# Mutating a nanobody against a Bacillales 3'-5' exonuclease

Our target is a 3'-5' exonuclease from Bacillales, or possibly one domain of it: MELYNGKVVCPRCDGNGLIGKHKVEDLKIIIYICDECDASWLDEDVSLDRFQDLTTFLETRGIKYKDAQIVDLGYGWFKT

Our starting nanobody, numbered sequentially rather than by an antibody scheme, is: EVQLVESGGGLVQAGGSLRLSCVASGITRHMRWFAWYRQPPGNERDWVATIDRDDAEEADSVKGRFTVSRDNAKNTLYLQMNSLEPEDTATYYCWDIFNNIWGQGTLVTVSS

A model of the two together, with the target as the first chain:
């Protein structure tokens, strides 16, 4: 896992994006989303082979992406 | 293949209690997000409670009366419902949000 100033670097974006912790209020769950490419992880293990497409994840659970209530909880979620 | 089976529903008088169970089969240990939803007669499903590992959140309408919990050794999710009211009448569903799998539901009827 690569860090930039204590923030997790997105493995898909090759250093262009940072991964933020988010609450999906519609589902009451925590997910981790890249701020550049929207690749999403369902836990803190943000390896390249584990991301999900955010729109597909939400829509298969009955939530249109445009209607989703996603709250940004920041980039300081990783604990060493 | 994951399957969820709810049980524990039934008829209860107002002020009474029930404990619902949701037994998961085919699921590995350390399942992530589980939720209870309910569908009152003639209405859409409403969120009741969610549990993420050890963190639980209940809807404001049931907070203090309903408690969600889990027993990972038995792959079972529980909903303890106390101080039941007629408006709690609904079919209660459990949902494995991580795997996107719903149970078949268990009916709870609260008589006045």
């Amino acid at each position: 896992m690569e860090l930039y100033n204590g923030k997790v670097v997105c493995p898909r974006c090759d250093g262009n994006g940072l991964i933020g912790k988010h609450k999906v209020e519609d589902l009451k769950i925590i997910i981790y989303i890249c701020d550049e490419c929207d690749a999403s992880w369902l836990d803190e293990d943000v390896s390249l082979d584990r991301f999900q497409d955010l729109t597909t994840f939400l829509e298969t659970r009955g939530i249109k992406y445009k209607d989703a209530q996603i709250v940004d909880l920041g980039y300081g979620w990783f604990k060493t | 293949e994951v399957q969820l089976v709810e049980s524990g529903g039934g008829l209860v008088q107002a002020g009474g209690s029930l404990r619902l169970s949701c037994v998961a089969s085919g699921i590995t240990r350390h399942m992530r997000w589980f939720a209870w939803y309910r569908q009152p007669p003639g209405n859409e499903r409403d969120w009741v409670a969610t549990i993420d590992r050890d963190d639980a959140e209940e809807a404001d309408s049931v907070k203090g009366r309903f408690t969600v919990s889990r027993d990972n050794a038995k792959n079972t999710l529980y909903l303890q419902m106390n101080s039941l009211e007629p408006e709690d009448t609904a079919t209660y569903y459990c949902w494995d949000i991580f795997n996107n799998i719903w149970g078949q539901g268990t009916l709870v009827t609260v008589s006045s």

All the structures and effects we discuss are model predictions, and none has been checked by experiment.

## 1. Position 50

We begin by changing the binder's threonine 50 to serine, and the variant is predicted to bind worse than our reference, the starting design. Thr50, in CDR2, rests against the target's Lys28, whereas serine only grazes Lys28 and Leu27. The missing methyl group probably matters, since lysine offers a long hydrocarbon stem to pack against. We keep threonine.

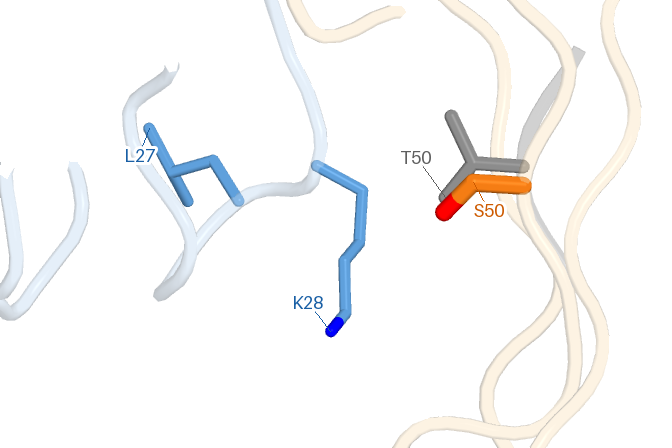
Threonine 50 to serine beside the target's Leu27 and Lys28, with the old side chain gray, the new one orange and target residues blue. The close-ups each come from a single predicted structure, whose polar contacts are dashed; only those that persist from model to model count as bonds in the text.

## 2. Position 57

Changing glutamate 57 to glutamine, also in CDR2, is predicted to be harmless, though no help. Glutamate forms salt bridges with the target's Lys23 and Lys28. Glutamine instead hydrogen-bonds to Lys23 and the Lys28 backbone, and packs against Lys28. Neutral contacts seem able to stand in for charged ones here, and the reference stays.

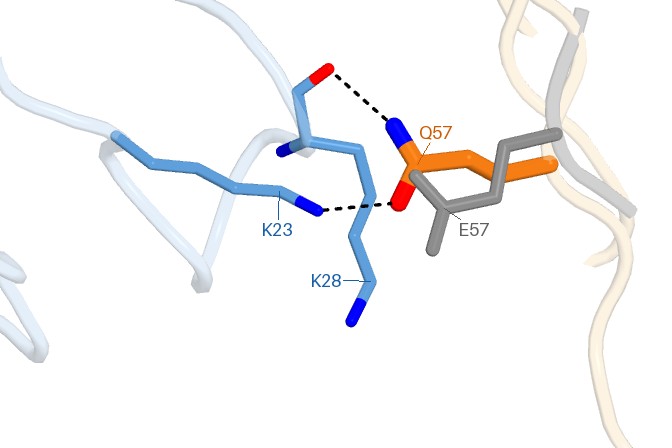
Glutamate 57 to glutamine, with the target's Lys23 and Lys28.

## 3. Position 50

Now take threonine 50 to aspartate. The calculation strongly disfavors it. Where threonine lay against the target's Lys28, we now have no reliable binding pose to inspect. An acid near a lysine may sound attractive, but this spot plausibly faces the lysine's stem, where a charge would be costly to bury. Threonine remains.

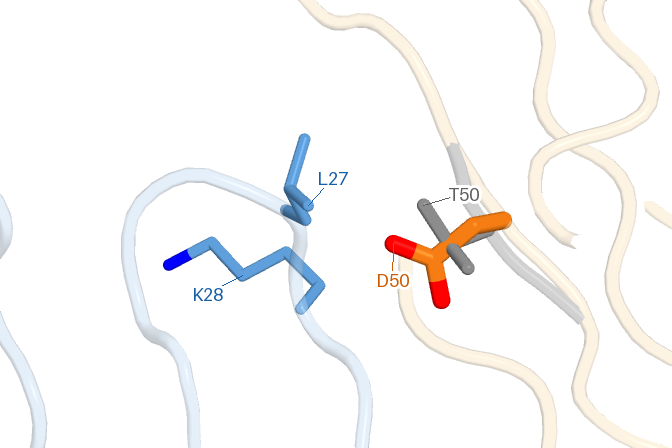
Threonine 50 to aspartate, laid onto the reference pose by the target's Leu27 and Lys28.

## 4. Position 50

With threonine 50 to isoleucine, predicted binding is about the same. Isoleucine leans on the target's Lys28 as threonine does. Both are branched next to the backbone and supply nonpolar surface, which suggests that packing counts for more than the hydroxyl. The reference is unchanged.

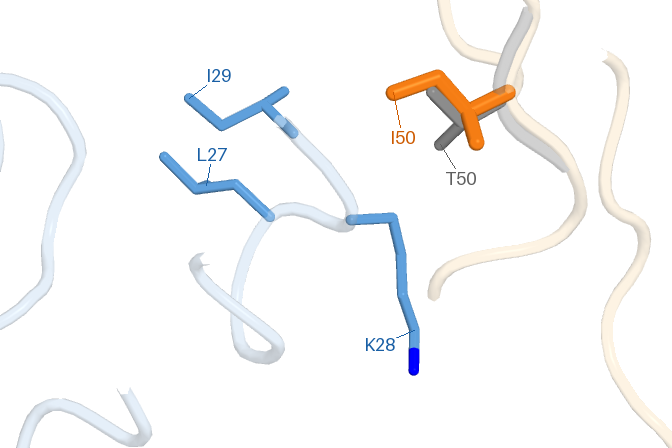
Threonine 50 to isoleucine, near the target's Leu27, Lys28 and Ile29.

## 5. Position 98

In CDR3, phenylalanine 98 to asparagine is predicted to bind better. Either residue packs against the target's Leu42 and uses its own backbone to hydrogen-bond with Arg61, so the ring appears unnecessary.

The differences lie elsewhere. The binder's Trp33, in CDR1, trades packing on the target's Ile31 and Leu42 for packing on Ile30 and a hydrogen bond to the Leu42 backbone. The binder's Arg53 loses its salt bridge to the target's Glu44. Perhaps the smaller side chain lets Trp33 settle more comfortably. This variant becomes the reference.

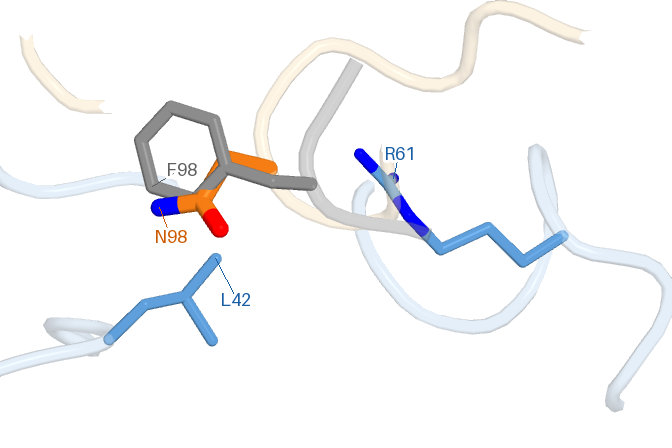
Phenylalanine 98 to asparagine, with the target's Leu42 and Arg61.

## 6. Positions 99 and 100

Here we pair asparagine 99 to arginine with asparagine 100 to histidine, and by the model this variant is less likely to bind. Position 99 only brushes the target's Arg61, before and after. His100 preserves asparagine's hydrogen bond to the target's Thr60 backbone and its packing on Arg61, and adds packing on Thr60. The binder's Asn98 also gains a hydrogen bond to the target's Gln52.

These contacts do not explain the decline, and we cannot say which mutation causes it. We keep neither.

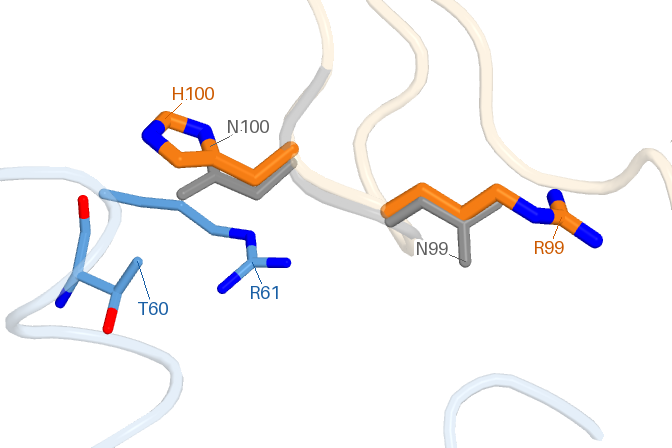
Asparagine 99 to arginine and asparagine 100 to histidine, by the target's Thr60 and Arg61.

## 7. Position 100

On its own, asparagine 100 to phenylalanine is predicted to be very harmful. The ring lies against the target's Thr60 and Arg61, on a helix, but cannot make asparagine's hydrogen bond to the Thr60 backbone. The binder's Arg29 also comes close to the target's Arg50, a like charge. The lost bond is a likely cause, and new contacts from the binder's Trp33 and Asn98 do not compensate. Asn100 stays.

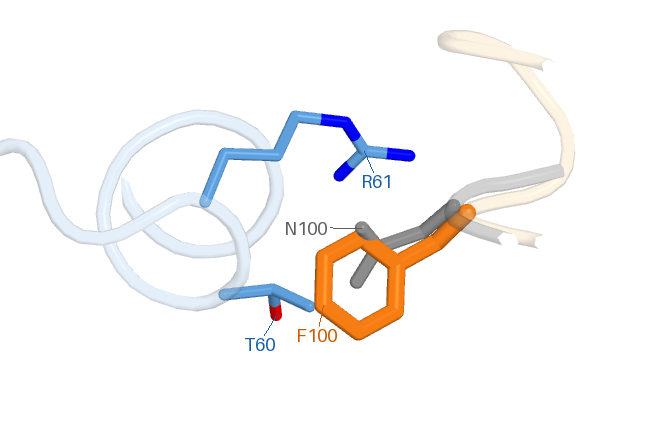
Asparagine 100 to phenylalanine, with the target's Thr60 and Arg61.

## 8. Positions 32 and 50

Next come arginine 32 to glutamate and threonine 50 to phenylalanine, a pair predicted to bind much worse. No dependable pose emerges. In the reference, Arg32 of CDR1 packs on the target's Asp43 and forms a salt bridge with Glu44, so glutamate would bring acid up against acid. Phenylalanine might also crowd the target's Lys28. Either could be responsible, and both are dropped.

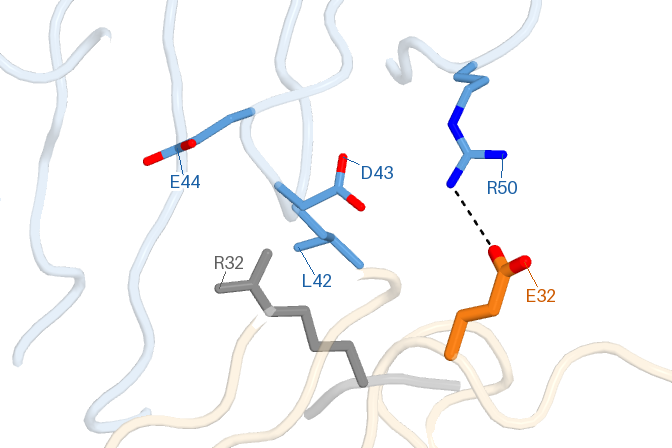
Arginine 32 to glutamate, with the target's Leu42, Asp43, Glu44 and Arg50.

## 9. Positions 97 and 100

The calculation strongly disfavors isoleucine 97 to valine combined with asparagine 100 to aspartate. Valine retains isoleucine's packing on the target's Ile29 and its backbone hydrogen bond to Arg61. Aspartate still touches Arg61, but lacks asparagine's hydrogen-bond donor and loses the bond to the Thr60 backbone. That echoes the phenylalanine variant at position 100, although the shorter valine may contribute too. The reference holds.

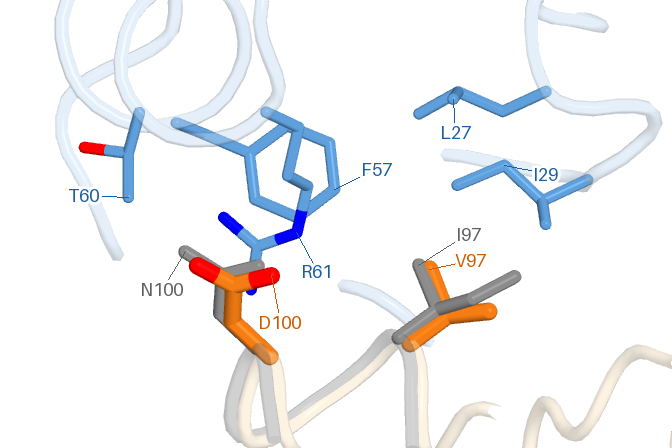
Isoleucine 97 to valine and asparagine 100 to aspartate, among the target's Leu27, Ile29, Phe57, Thr60 and Arg61.

## 10. Position 95

When we change tryptophan 95 to glutamine, predicted binding is far worse. This CDR3 tryptophan packs on the target's Leu27 and Arg61, and its broad ring suits both a leucine and an arginine. Glutamine leaves Leu27 and hardly reaches Arg61, probably opening a gap. A salt bridge from the binder's Glu57 to the target's Lys28 is no rescue, so we retain Trp95.

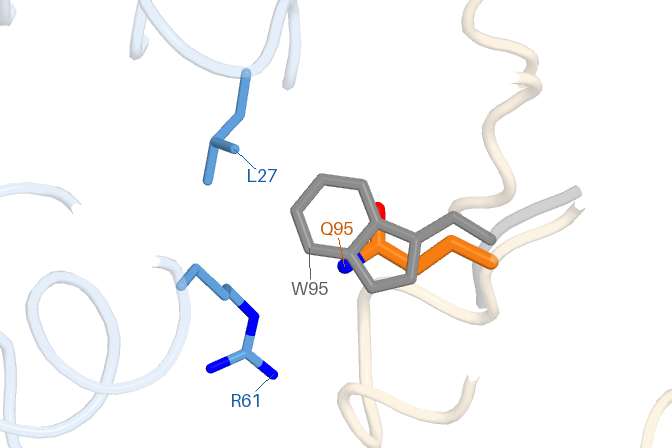
Tryptophan 95 to glutamine, with the target's Leu27 and Arg61.

## 11. Positions 29 and 99

Together, the binder's arginine 29 to isoleucine and asparagine 99 to serine are predicted to be helpful. Position 29, in CDR1, has no lasting target contact in either form, and position 99 still only skims the target's Arg61. Meanwhile the binder's Arg53 regains its salt bridge to the target's Glu44, and Arg32 lets go of Asp43 and Glu44.

The benefit seems indirect, and we cannot assign it to one mutation. Both enter the reference.

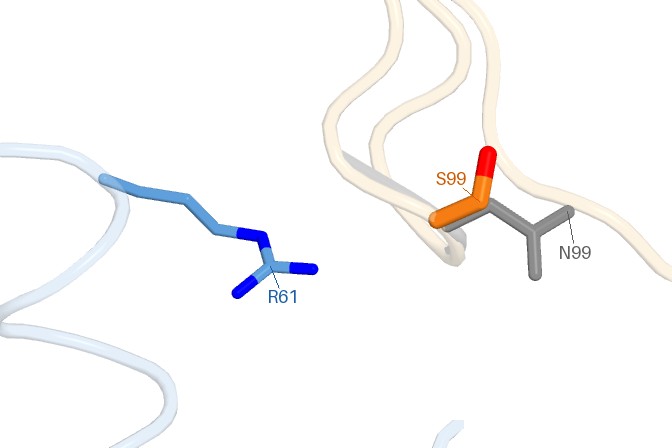
Asparagine 99 to serine, beside the target's Arg61.

## 12. Positions 33 and 50

Consider tryptophan 33 to phenylalanine with threonine 50 to tyrosine. By the model, this variant is far less likely to bind, and it finds no convincing pose. Trp33 packs on the target's Ile29 and Ile30 and hydrogen-bonds to the Leu42 backbone. Phenylalanine is smaller and has no ring nitrogen to donate that bond, while tyrosine may be too bulky beside the target's Lys28. We cannot separate the effects, and discard both mutations.

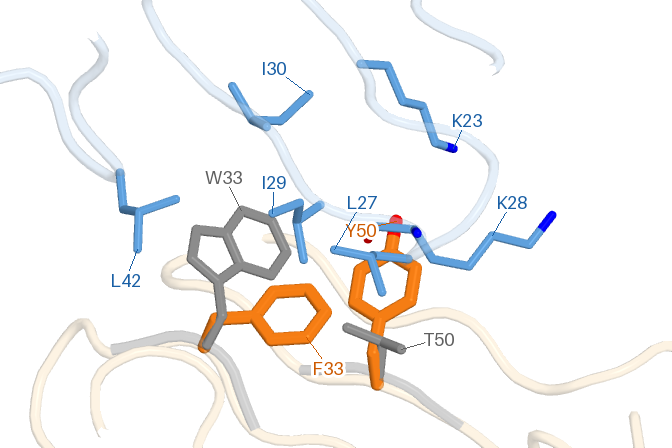
Tryptophan 33 to phenylalanine and threonine 50 to tyrosine, laid onto the reference pose with the target's Lys23, Leu27, Lys28, Ile29, Ile30 and Leu42.

## 13. Positions 31 and 52

Methionine 31 to arginine plus aspartate 52 to glycine is favored by the calculation. In CDR1, methionine just grazes the target's Asp43, and arginine lightly touches Leu42, Asp43 and Asp45. Position 52, in CDR2, makes no stable contact either way.

Both mutations make the binder more positive, which may suit this acidic target loop, though the binder's Asp54 now sits near the target's Glu44, a like charge. The contacts give no firm explanation. We adopt the pair as the reference.

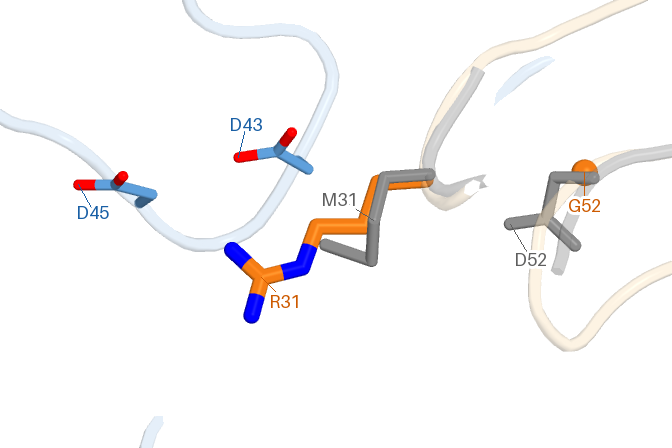
Methionine 31 to arginine and aspartate 52 to glycine, with the target's Asp43 and Asp45.

## 14. Positions 33 and 50

Now we combine tryptophan 33 to tyrosine with threonine 50 to phenylalanine, and the variant is predicted to bind worse. Tyr33 keeps the packing on the target's Ile29 and Ile30, but its hydrogen bond goes to the backbone of Ile30 instead of Leu42. Phe50 packs on the target's Leu27 and Lys28, giving up a hydrogen bond that Thr50 makes to the Leu27 backbone in the current reference.

The binder's Trp47 also loses the target's Lys28, and Glu57 loses Lys23, though Arg31 gains a salt bridge to Glu44. A ring can evidently fit at position 50, but perhaps at its neighbors' expense. Neither mutation is kept.

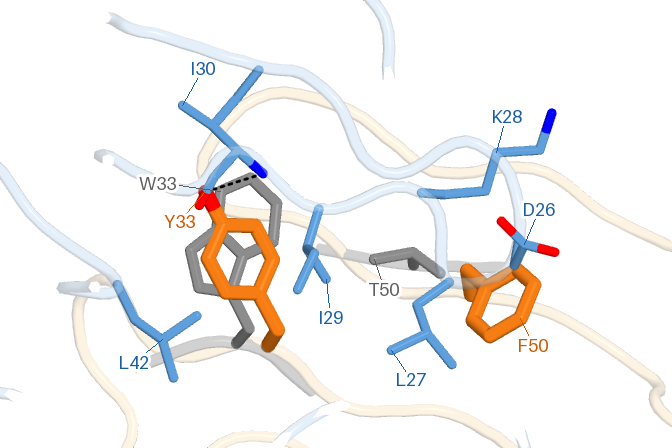
Tryptophan 33 to tyrosine and threonine 50 to phenylalanine, with the target's Asp26, Leu27, Lys28, Ile29, Ile30 and Leu42.

## 15. Positions 50 and 97

For threonine 50 to asparagine with isoleucine 97 to glutamine, the prediction is much weaker binding. The pose shifts. Asn50 hydrogen-bonds to the target's Lys28 backbone, losing threonine's packing and its bond to Leu27. Gln97 still touches the target's Ile29, but swaps the bond to Arg61 for bonds to the Ile30 and Leu42 backbones. The binder's Trp33 loses its hold on Ile29 and Leu42.

New hydrogen bonds apparently fail to repay the disruption of this largely nonpolar patch. We stay with the reference.

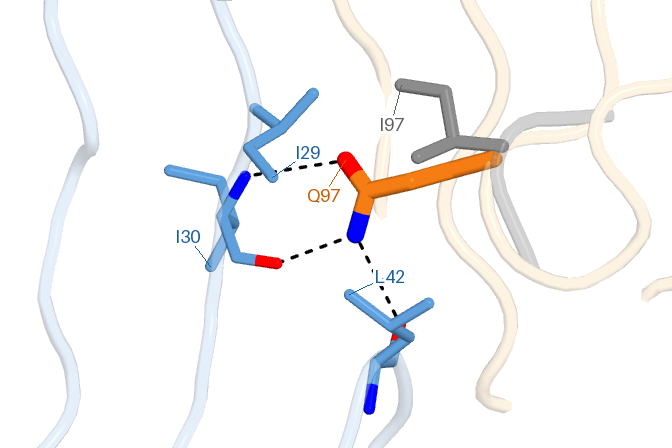
Isoleucine 97 to glutamine, with the old binder laid onto the new pose by the target's Ile29, Ile30 and Leu42.

## 16. Positions 98 and 99

Asparagine 98 to threonine, together with serine 99 to tryptophan, is predicted to be very harmful. Yet Thr98 keeps the packing on the target's Leu42 and the backbone bond to Arg61, and Trp99, like serine, scarcely meets Arg61. The binder's Trp33 even adds packing on Leu42. The contacts leave this result unexplained, and we carry neither mutation forward.

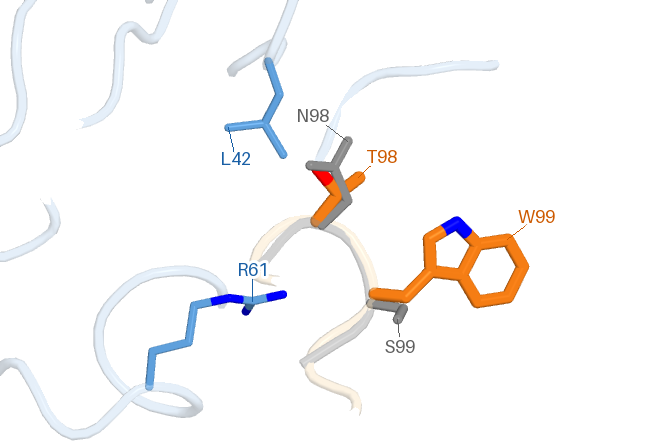
Asparagine 98 to threonine and serine 99 to tryptophan, with the target's Leu42 and Arg61.

## 17. Position 57

Changing glutamate 57 to isoleucine leaves predicted binding about where it was. The salt bridges to the target's Lys23 and Lys28 disappear, while packing on Lys28 persists. Elsewhere, the binder's Thr50 loses its bond to the target's Leu27, and Asn98 gains a backbone bond to Gln52. As with glutamine, the charge looks dispensable, perhaps because exposed salt bridges compete with water. Glu57 remains in the reference.

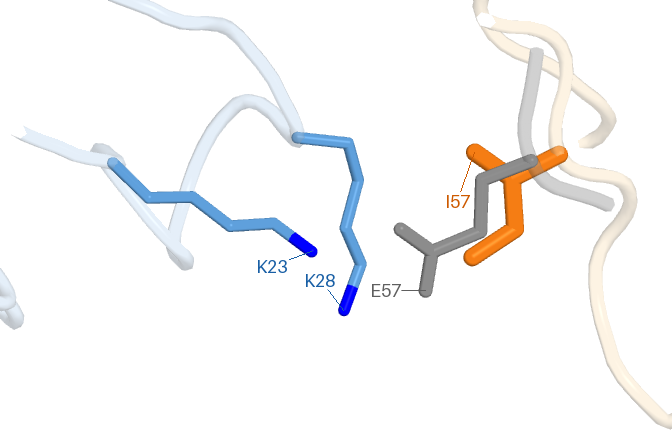
Glutamate 57 to isoleucine, with the target's Lys23 and Lys28.

## 18. Positions 31 and 57

With arginine 31 to phenylalanine and glutamate 57 to arginine, the model finds binding far less likely. Phe31 keeps only a faint touch on the target's Asp43. Arg57 forms a salt bridge with the target's Glu25, but loses both lysine partners and sits near the like charge of Lys23. The binder's Arg53 also loses the target's Glu44. Charge mismatch is a plausible cause, though neither mutation is isolated. Both are set aside.

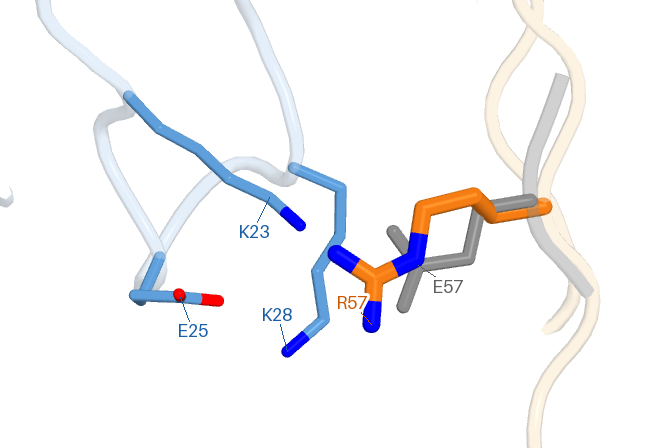
Glutamate 57 to arginine, with the target's Lys23, Glu25 and Lys28.

## What the predictions favor

Our best design is variant 13, which is predicted to bind far better than the start, with a confidently modeled interface. It carries arginine 29 to isoleucine, methionine 31 to arginine, aspartate 52 to glycine, phenylalanine 98 to asparagine and asparagine 99 to serine.

Its sequence is: EVQLVESGGGLVQAGGSLRLSCVASGITIHRRWFAWYRQPPGNERDWVATIGRDDAEEADSVKGRFTVSRDNAKNTLYLQMNSLEPEDTATYYCWDINSNIWGQGTLVTVSS

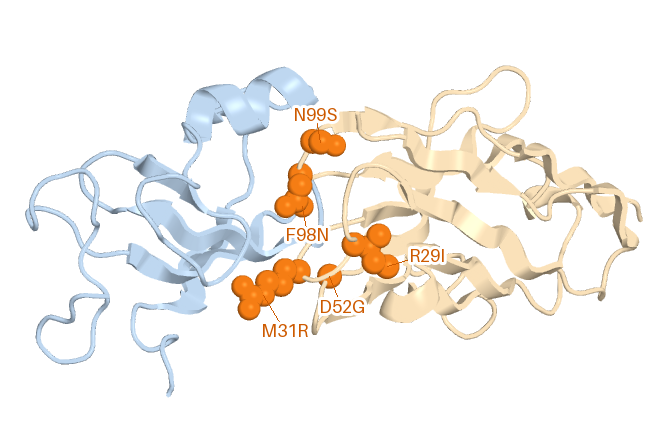
The whole final complex, with the target pale blue, the binder pale orange and side chains that differ from the start as orange spheres.

The predictions favor keeping a nonpolar core and making changes around its edge. The binder's Trp95 covers the target's Leu27 and Arg61, while Trp33 and Ile97 meet the strand at Ile29. The evidence is most direct for Trp95, since the other two change only in pairs. Against the target's Lys28, alongside the framework's Trp47, position 50 does best with a compact, branched side chain, threonine or isoleucine.

At the target's helix, the model favors asparagine at binder position 100, donating a hydrogen bond to the Thr60 backbone. Binder residues 97 and 98 hold Arg61 through their backbones, and asparagine is preferred to phenylalanine at 98. Positive residues at 31 and 53 appear to suit the target's acidic loop from Asp43 to Asp45, while position 57 accepts glutamate, glutamine or isoleucine.

The calculations argue against serine or aspartate at binder position 50, glutamine in place of Trp95, and losing the donor at 100. More tentatively, because these come from paired mutations, they advise avoiding rings at 50, large side chains at 99, an acid at 32 and a positive charge at 57, facing the target's lysines.